Design review of a minibinder against the ATP synthase epsilon chain

The target is the ATP synthase epsilon chain from Acidobacteriota, or possibly one domain of it. Its binding site lies mostly on beta strands, where a hydrophobic patch is bordered by loops and charged side chains.

Target sequence: MPERIHLEVVTPERKVFEADVERVEVPGLDGELGILPGHTELVSLLKPAGLLTYHIGNDTGEMAISDGFVEVSADRVTVLANKATRPEDIDLPRALRTKEQAEQQMQRALADPDADIGRAAVELERASFEVQIAERSR

Starting binder, 70 residues: SPDFMDKLKEWILVINDDEDVDEEELEEVKEEIEDMLEEIDEDPEFESDKAKELVERLLERVEKKLERFQ

In silico complex, binder last:
Amino acid sequence: MPERIHLEVVTPERKVFEADVERVEVPGLDGELGILPGHTELVSLLKPAGLLTYHIGNDTGEMAISDGFVEVSADRVTVLANKATRPEDIDLPRALRTKEQAEQQMQRALADPDADIGRAAVELERASFEVQIAERSR
Amino acid sequence: SPDFMDKLKEWILVINDDEDVDEEELEEVKEEIEDMLEEIDEDPEFESDKAKELVERLLERVEKKLERFQ
Repeated sequence: MPERIHLEVVTPERKVFEADVERVEVPGLDGELGILPGHTELVSLLKPAGLLTYHIGNDTGEMAISDGFVEVSADRVTVLANKATRPEDIDLPRALRTKEQAEQQMQRALADPDADIGRAAVELERASFEVQIAERSR
Repeated sequence: SPDFMDKLKEWILVINDDEDVDEEELEEVKEEIEDMLEEIDEDPEFESDKAKELVERLLERVEKKLERFQ
């Protein structure tokens, strides 16, 4: 049995990260998906915001993922996302400002019958998650 | 690339619907993926080879599913 599976994390613009890992956990829409070597092939959408975790020996790594999907094929796992950022690389002051802006947009959307409340809620969820992850890593 | 990711999401929903997807729906998704690949090849601003490879693997999944209608 293979002991590792090849993980690639990419955005439409670039490859963000690549490693052979023993396990990866991705934030699937219906809950965490744990992928081990030999996992059945699948493709699945991810949550608007969530944490990808991977394991190599006793070490773990994490990436904050926004708007993506996972594809498991043969001996690889590929995550394509609009944004993929390590928790330690998140700029907390900027994430806090983005969250405040998203909160203001949500308040405007609640008061405007023509506004897309669903989009505002998703953007607030993404911004709130970035702050949460950045604060945890400090 | 909002349009790019939105199209991928739509295709994945069809690909994952094993019980209600028929041959016509799969052929339509196949055509849309092939059109996207041509657009990618014609767009000098599209820089991610890995994103294109993922679209190609989605096409392979659609083609594999279409084999069950032979």

Binder helices 1 and 3 cover target V43, L45, F69 and L80, while a binder loop lies against target P12. Helix 3 also reaches the charged border at target E8, E71 and R76. Every structure here, and every gain, loss or lack of change, is a computational estimate and not a measurement. Each candidate mutates the incumbent, the best binder so far, which is initially the starting design.

The first candidate makes R61->H in helix 3, where arginine forms a salt bridge with target E71 and hydrogen-bonds to the target backbone at L42 and V72. The mutation is predicted to be harmless but is not kept. Histidine hydrogen-bonds to target E71 and touches target L42 and V43, which may compensate.

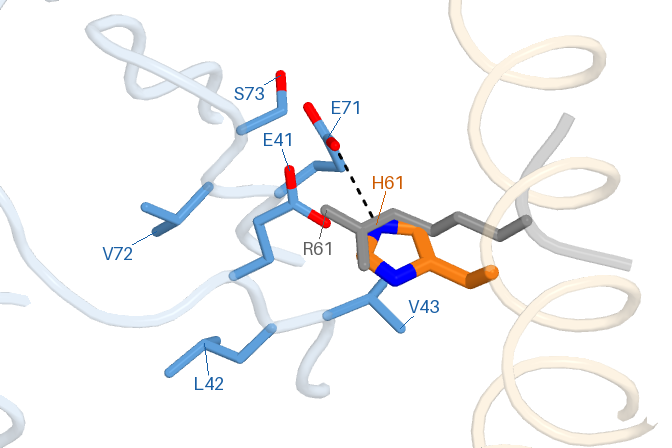
R61->H is shown with the old side chain gray, the new one orange, and target L42, V43, E71 and V72 blue. Dashes in these pictures mark polar contacts in a single prediction; the text counts only contacts that most of the models share.

L8->M and L13->Q together replace helix 1 leucines that touch target F69 and L45, respectively. Predicted affinity holds steady, and the incumbent stays. Both replacements keep those partners, suggesting some tolerance for flexible side chains.

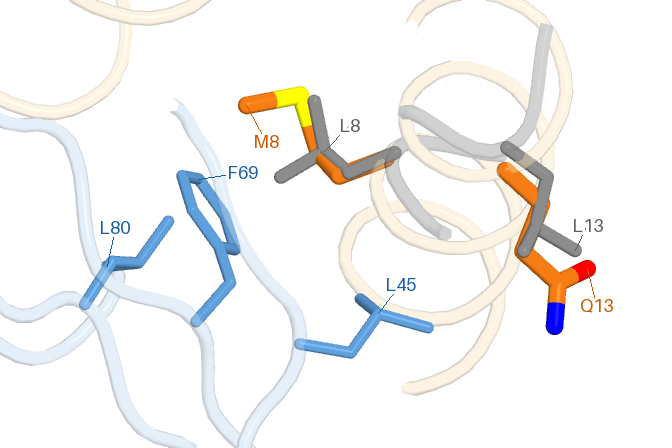
L8->M and L13->Q appear beside target L45, F69 and L80.

K9->R changes a helix 1 lysine that lies against target L45 and pairs with target D67. The computed effect is neutral, so lysine remains. Arginine preserves the positive charge and both interactions.

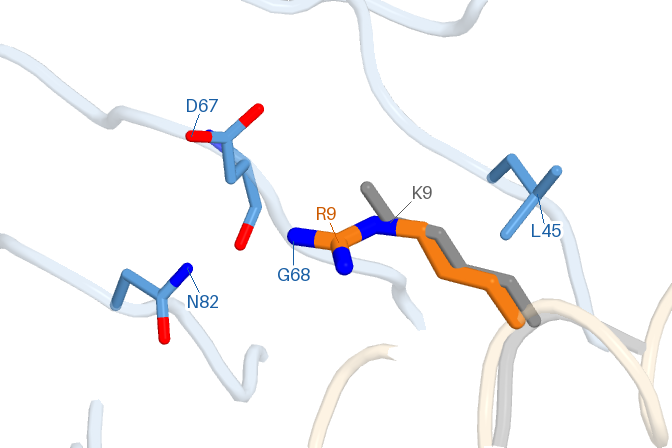
K9->R is drawn with target L45 and D67.

In helix 3, L54->H replaces a leucine contacting target F69, E71, T78 and L80. This candidate is an equivalent predicted binder and is set aside. Histidine loses target F69 and T78 but hydrogen-bonds to target E71, perhaps an even trade.

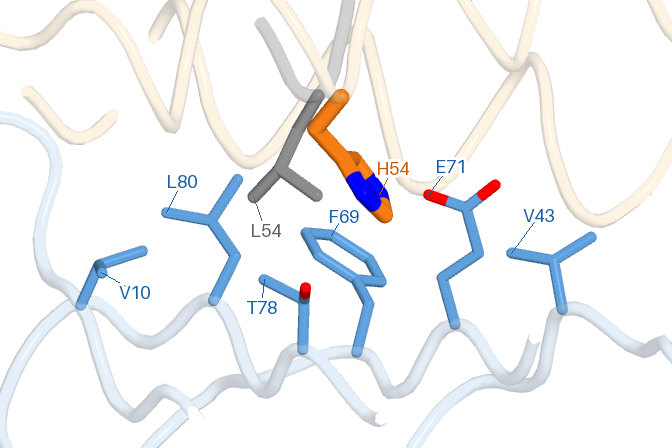
L54->H is shown among target F69, E71, T78 and L80.

L54->Y alters the same leucine, together with R57->L, whose helix 3 arginine pairs with target E71 and hydrogen-bonds to target T78. Predicted affinity falls, and both are dropped. The binder cannot be placed reliably. Tyrosine's bulk or the loss of arginine's polar group could be responsible.

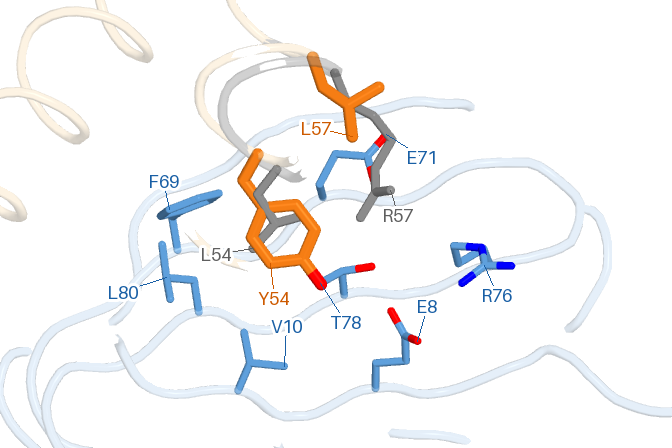
L54->Y and R57->L appear with target F69, E71, R76 and T78.

Another pair combines M5->L, at a helix 1 methionine resting on target L80, A81 and N82, with R61->Y, at the arginine spanning target L42, E71 and V72. The combination is computed to be unfavorable and is discarded. No dependable binding arrangement emerges, and neither mutation can be blamed individually.

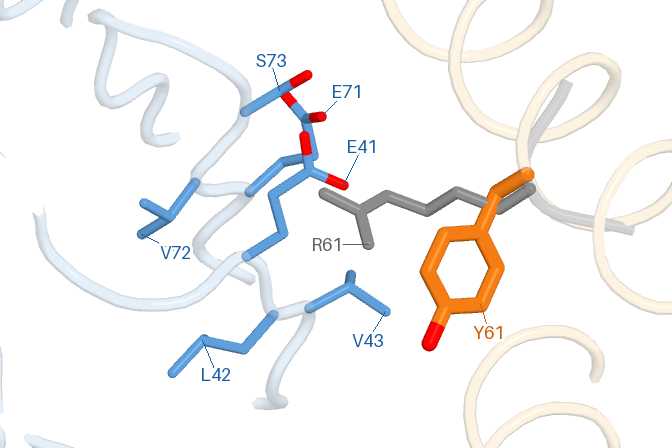
R61->Y is overlaid on the earlier design's pose, near target L42, E71 and V72.

M5->H alone replaces that methionine on target L80, A81 and N82. It is expected to reduce affinity, so the incumbent stands. Its contacts are uncertain, but a polar ring may be a poor match for this largely nonpolar spot.

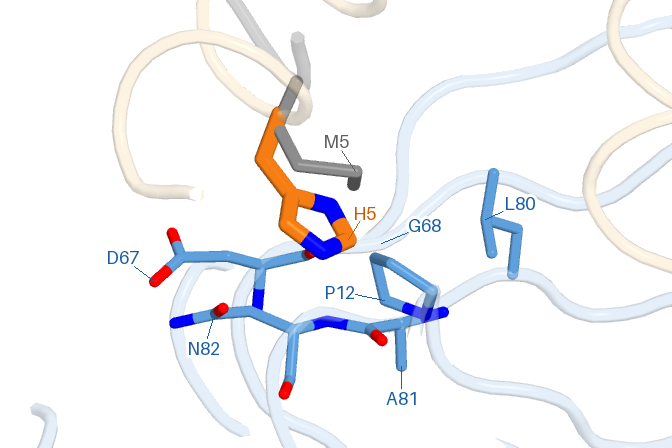
M5->H is drawn with target P12, L80, A81 and N82.

A51->Q lengthens a helix 3 alanine that only grazes target T11, P12 and L80. The result is a poorer predicted binder and is rejected. The modelled complex is unreliable, so a shortage of room for glutamine is only a possibility.

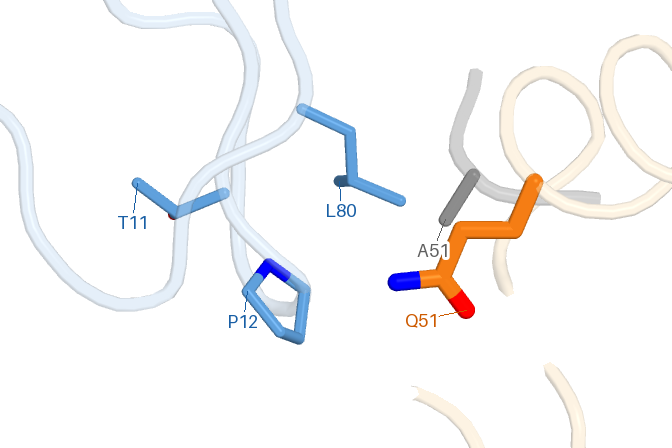
A51->Q appears beside target T11, P12 and L80.

K50->H replaces a helix 3 lysine that touches target V10 and forms a salt bridge with target E8. Predicted affinity is about the same, and lysine stays. Histidine touches target V10 and K15, while the salt bridge and the contacts of binder S48 disappear. The pairing with target E8 thus seems dispensable.

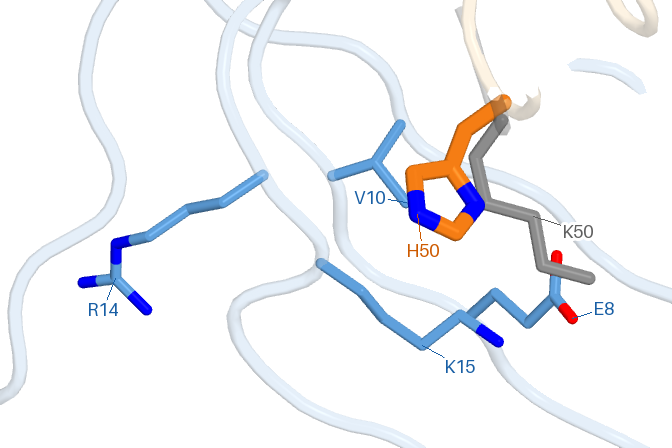
K50->H is shown with target E8, V10 and K15.

I12->V shortens a helix 1 residue seated on target V43, L45 and F69, while M36->Q changes a helix 2 residue with no lasting target contact. The pair is predicted to be harmless, though neither is adopted. Valine reaches the same hydrophobic partners, probably explaining the tolerance, and glutamine remains off the interface.

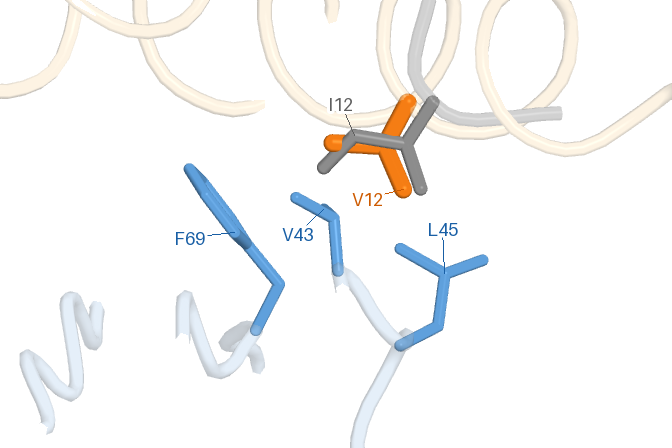
I12->V is drawn against target V43, L45 and F69.

M5->F and L8->I change the helix 1 methionine on target L80, A81 and N82 and the leucine on target F69. Predicted affinity rises sharply, and this candidate becomes the incumbent. Phenylalanine keeps methionine's partners and adds target P12 and G68, while isoleucine stays on target F69. The binder loop also adjusts, with its E47 gaining a backbone hydrogen bond to target P12. Fuller packing by the aromatic ring is a plausible cause, but neither mutation is tested alone.

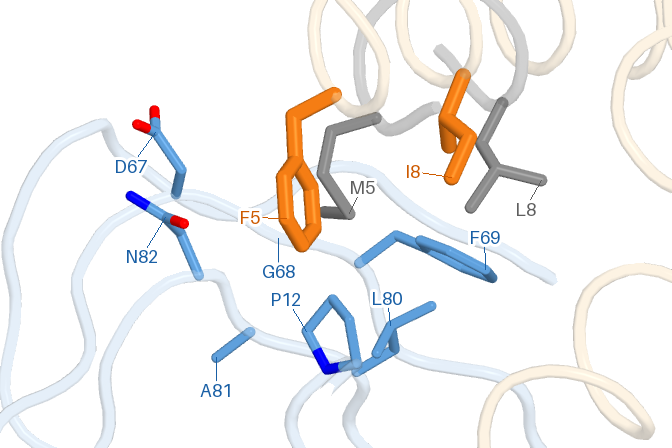
M5->F and L8->I appear with target P12, G68, F69, L80, A81 and N82.

S48->D replaces a loop serine that touches target P12 and R14 and shares a backbone hydrogen bond with that proline. It is computed to be highly unfavorable, and serine is retained. No trustworthy placement remains to explain why, though the loop may not accommodate a charge so close to the target backbone.

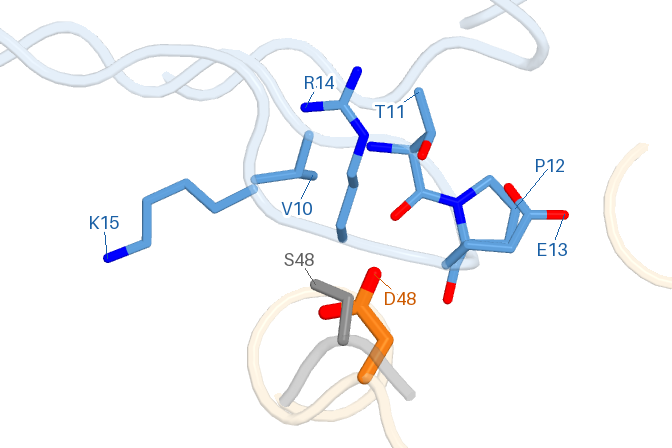
S48->D is shown beside target P12, E13 and R14.

In helix 1, N16->W replaces an asparagine hydrogen-bonded to the backbone of target V43. This candidate is a far poorer predicted binder and goes no further. Tryptophan touches target V43 without that bond, and binder L13, L58 and R61 each lose packing. The large ring probably disturbs its neighbors' fit as well as removing a polar anchor.

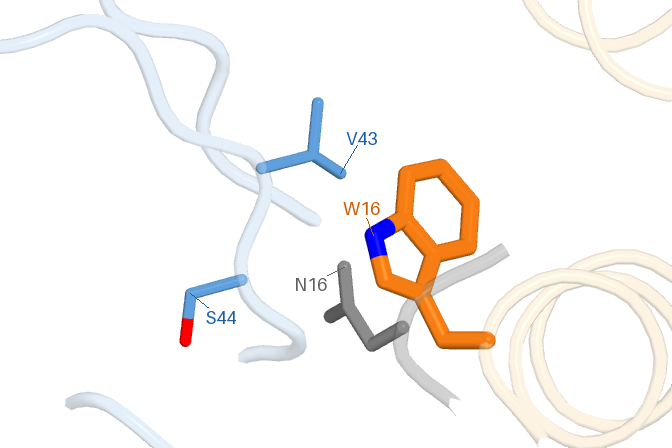
N16->W is drawn with target V43 and S44.

K50->E reverses the charge of the helix 3 lysine paired with target E8. The mutation is predicted to be helpful and joins F5 and I8 in the incumbent. Glutamate forms a salt bridge with target K15, which apparently outweighs the like charge of nearby target E8. Where both charges border a position, the existing pairing need not be the best one.

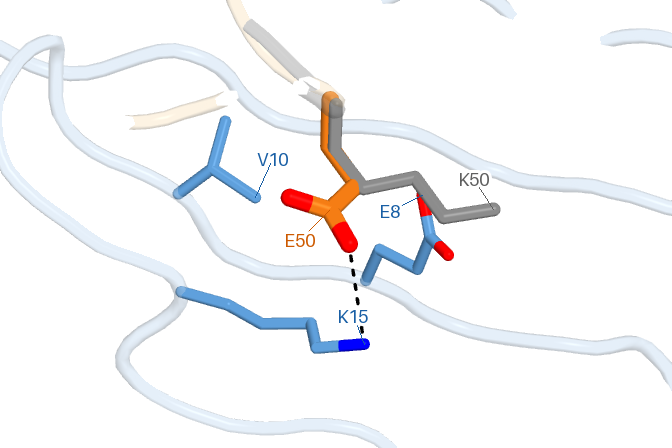
K50->E appears with target E8, V10 and K15.

I12->Y puts an aromatic ring where isoleucine meets target V43, L45 and F69. Predicted affinity falls steeply, so isoleucine stays. Tyrosine exchanges target F69 for target S44, and binder L13 and A51 lose their contacts. Since valine is tolerated here, the likely problem is excess size, possibly compounded by the hydroxyl.

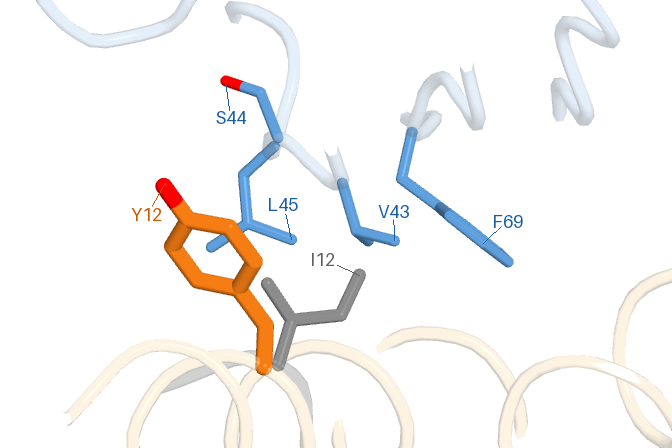
I12->Y is shown against target V43, S44, L45 and F69.

R57->N shortens the helix 3 arginine that pairs with target E71 close to the like-charged target R76. No appreciable change in affinity is expected, and the incumbent holds. Asparagine hydrogen-bonds to target E71, while binder E53 gains a salt bridge with target R76, which together may offset the lost pairing.

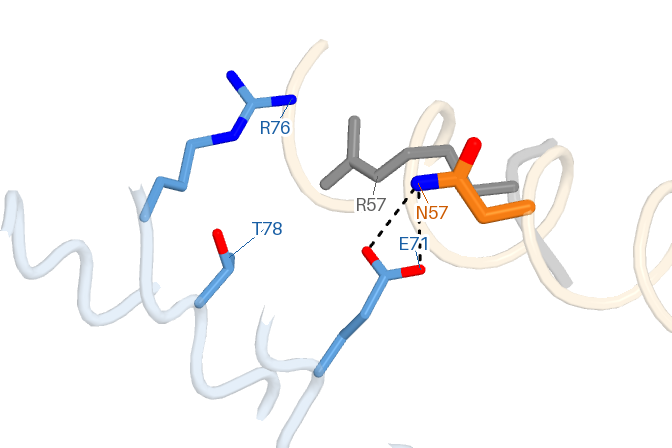
R57->N is drawn with target E71, R76 and T78.

L54->A trims the helix 3 leucine that now touches target F69, E71 and T78. It is expected to enhance affinity and is carried forward. Alanine makes little contact itself, but binder R57 regains a hydrogen bond to target T78. Less bulk may let the helix settle, consistent with the earlier neutral histidine and unfavorable tyrosine-containing pair.

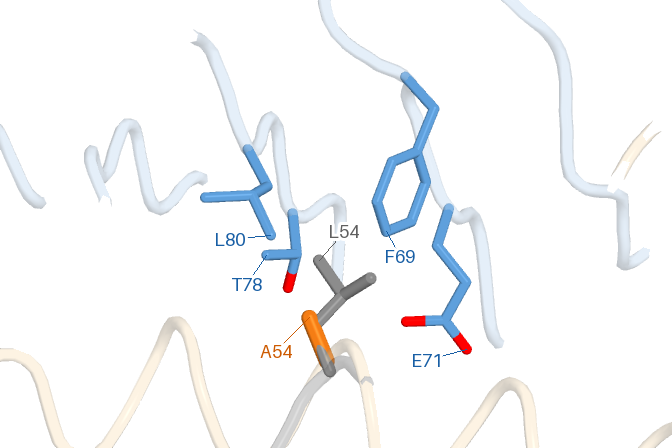
L54->A appears among target F69, E71, T78 and L80.

A51->L enlarges the helix 3 alanine now resting on target L80. It is predicted to be very harmful and is rejected. Leucine reaches target P12 as well as L80, but binder F4 loses both of these and binder F46 loses the proline. Taken with the glutamine result, this suggests that a larger residue crowds its neighbors whatever its polarity.

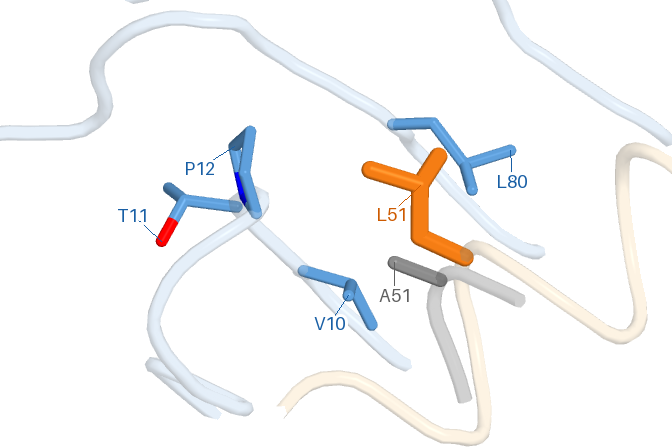
A51->L is shown with target V10, T11, P12 and L80.

The best design overall carries M5->F, L8->I, K50->E and L54->A. It is a far better predicted binder than the start, and its interface is modelled with confidence.

Final sequence: SPDFFDKIKEWILVINDDEDVDEEELEEVKEEIEDMLEEIDEDPEFESDEAKEAVERLLERVEKKLERFQ

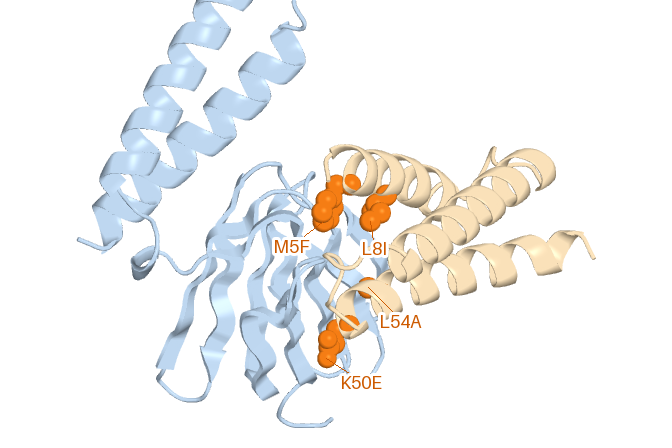
The final complex is shown with the target pale blue, the binder pale orange, and side chains that differ from the start as orange spheres.

The predictions favor a hydrophobic face on binder helix 1. This means phenylalanine at position 5, between target P12 and L80, together with isoleucine at 8 on target F69, and a compact branched residue at 12 over target V43, L45 and F69. Hydrogen bonds to the target backbone flank this face, from binder N16 to target V43 and from the backbone of binder E47 and S48 to target P12. On binder helix 3, the predictions favor alanine at 51 and 54, glutamate at 50 facing target K15, and residues at 57 and 61 that can form a salt bridge or hydrogen bond with target E71. They argue against histidine at binder position 5, aspartate at 48, large aromatic rings at 12 or 16, and longer side chains at 51, and also against the combinations of L54->Y with R57->L and M5->L with R61->Y.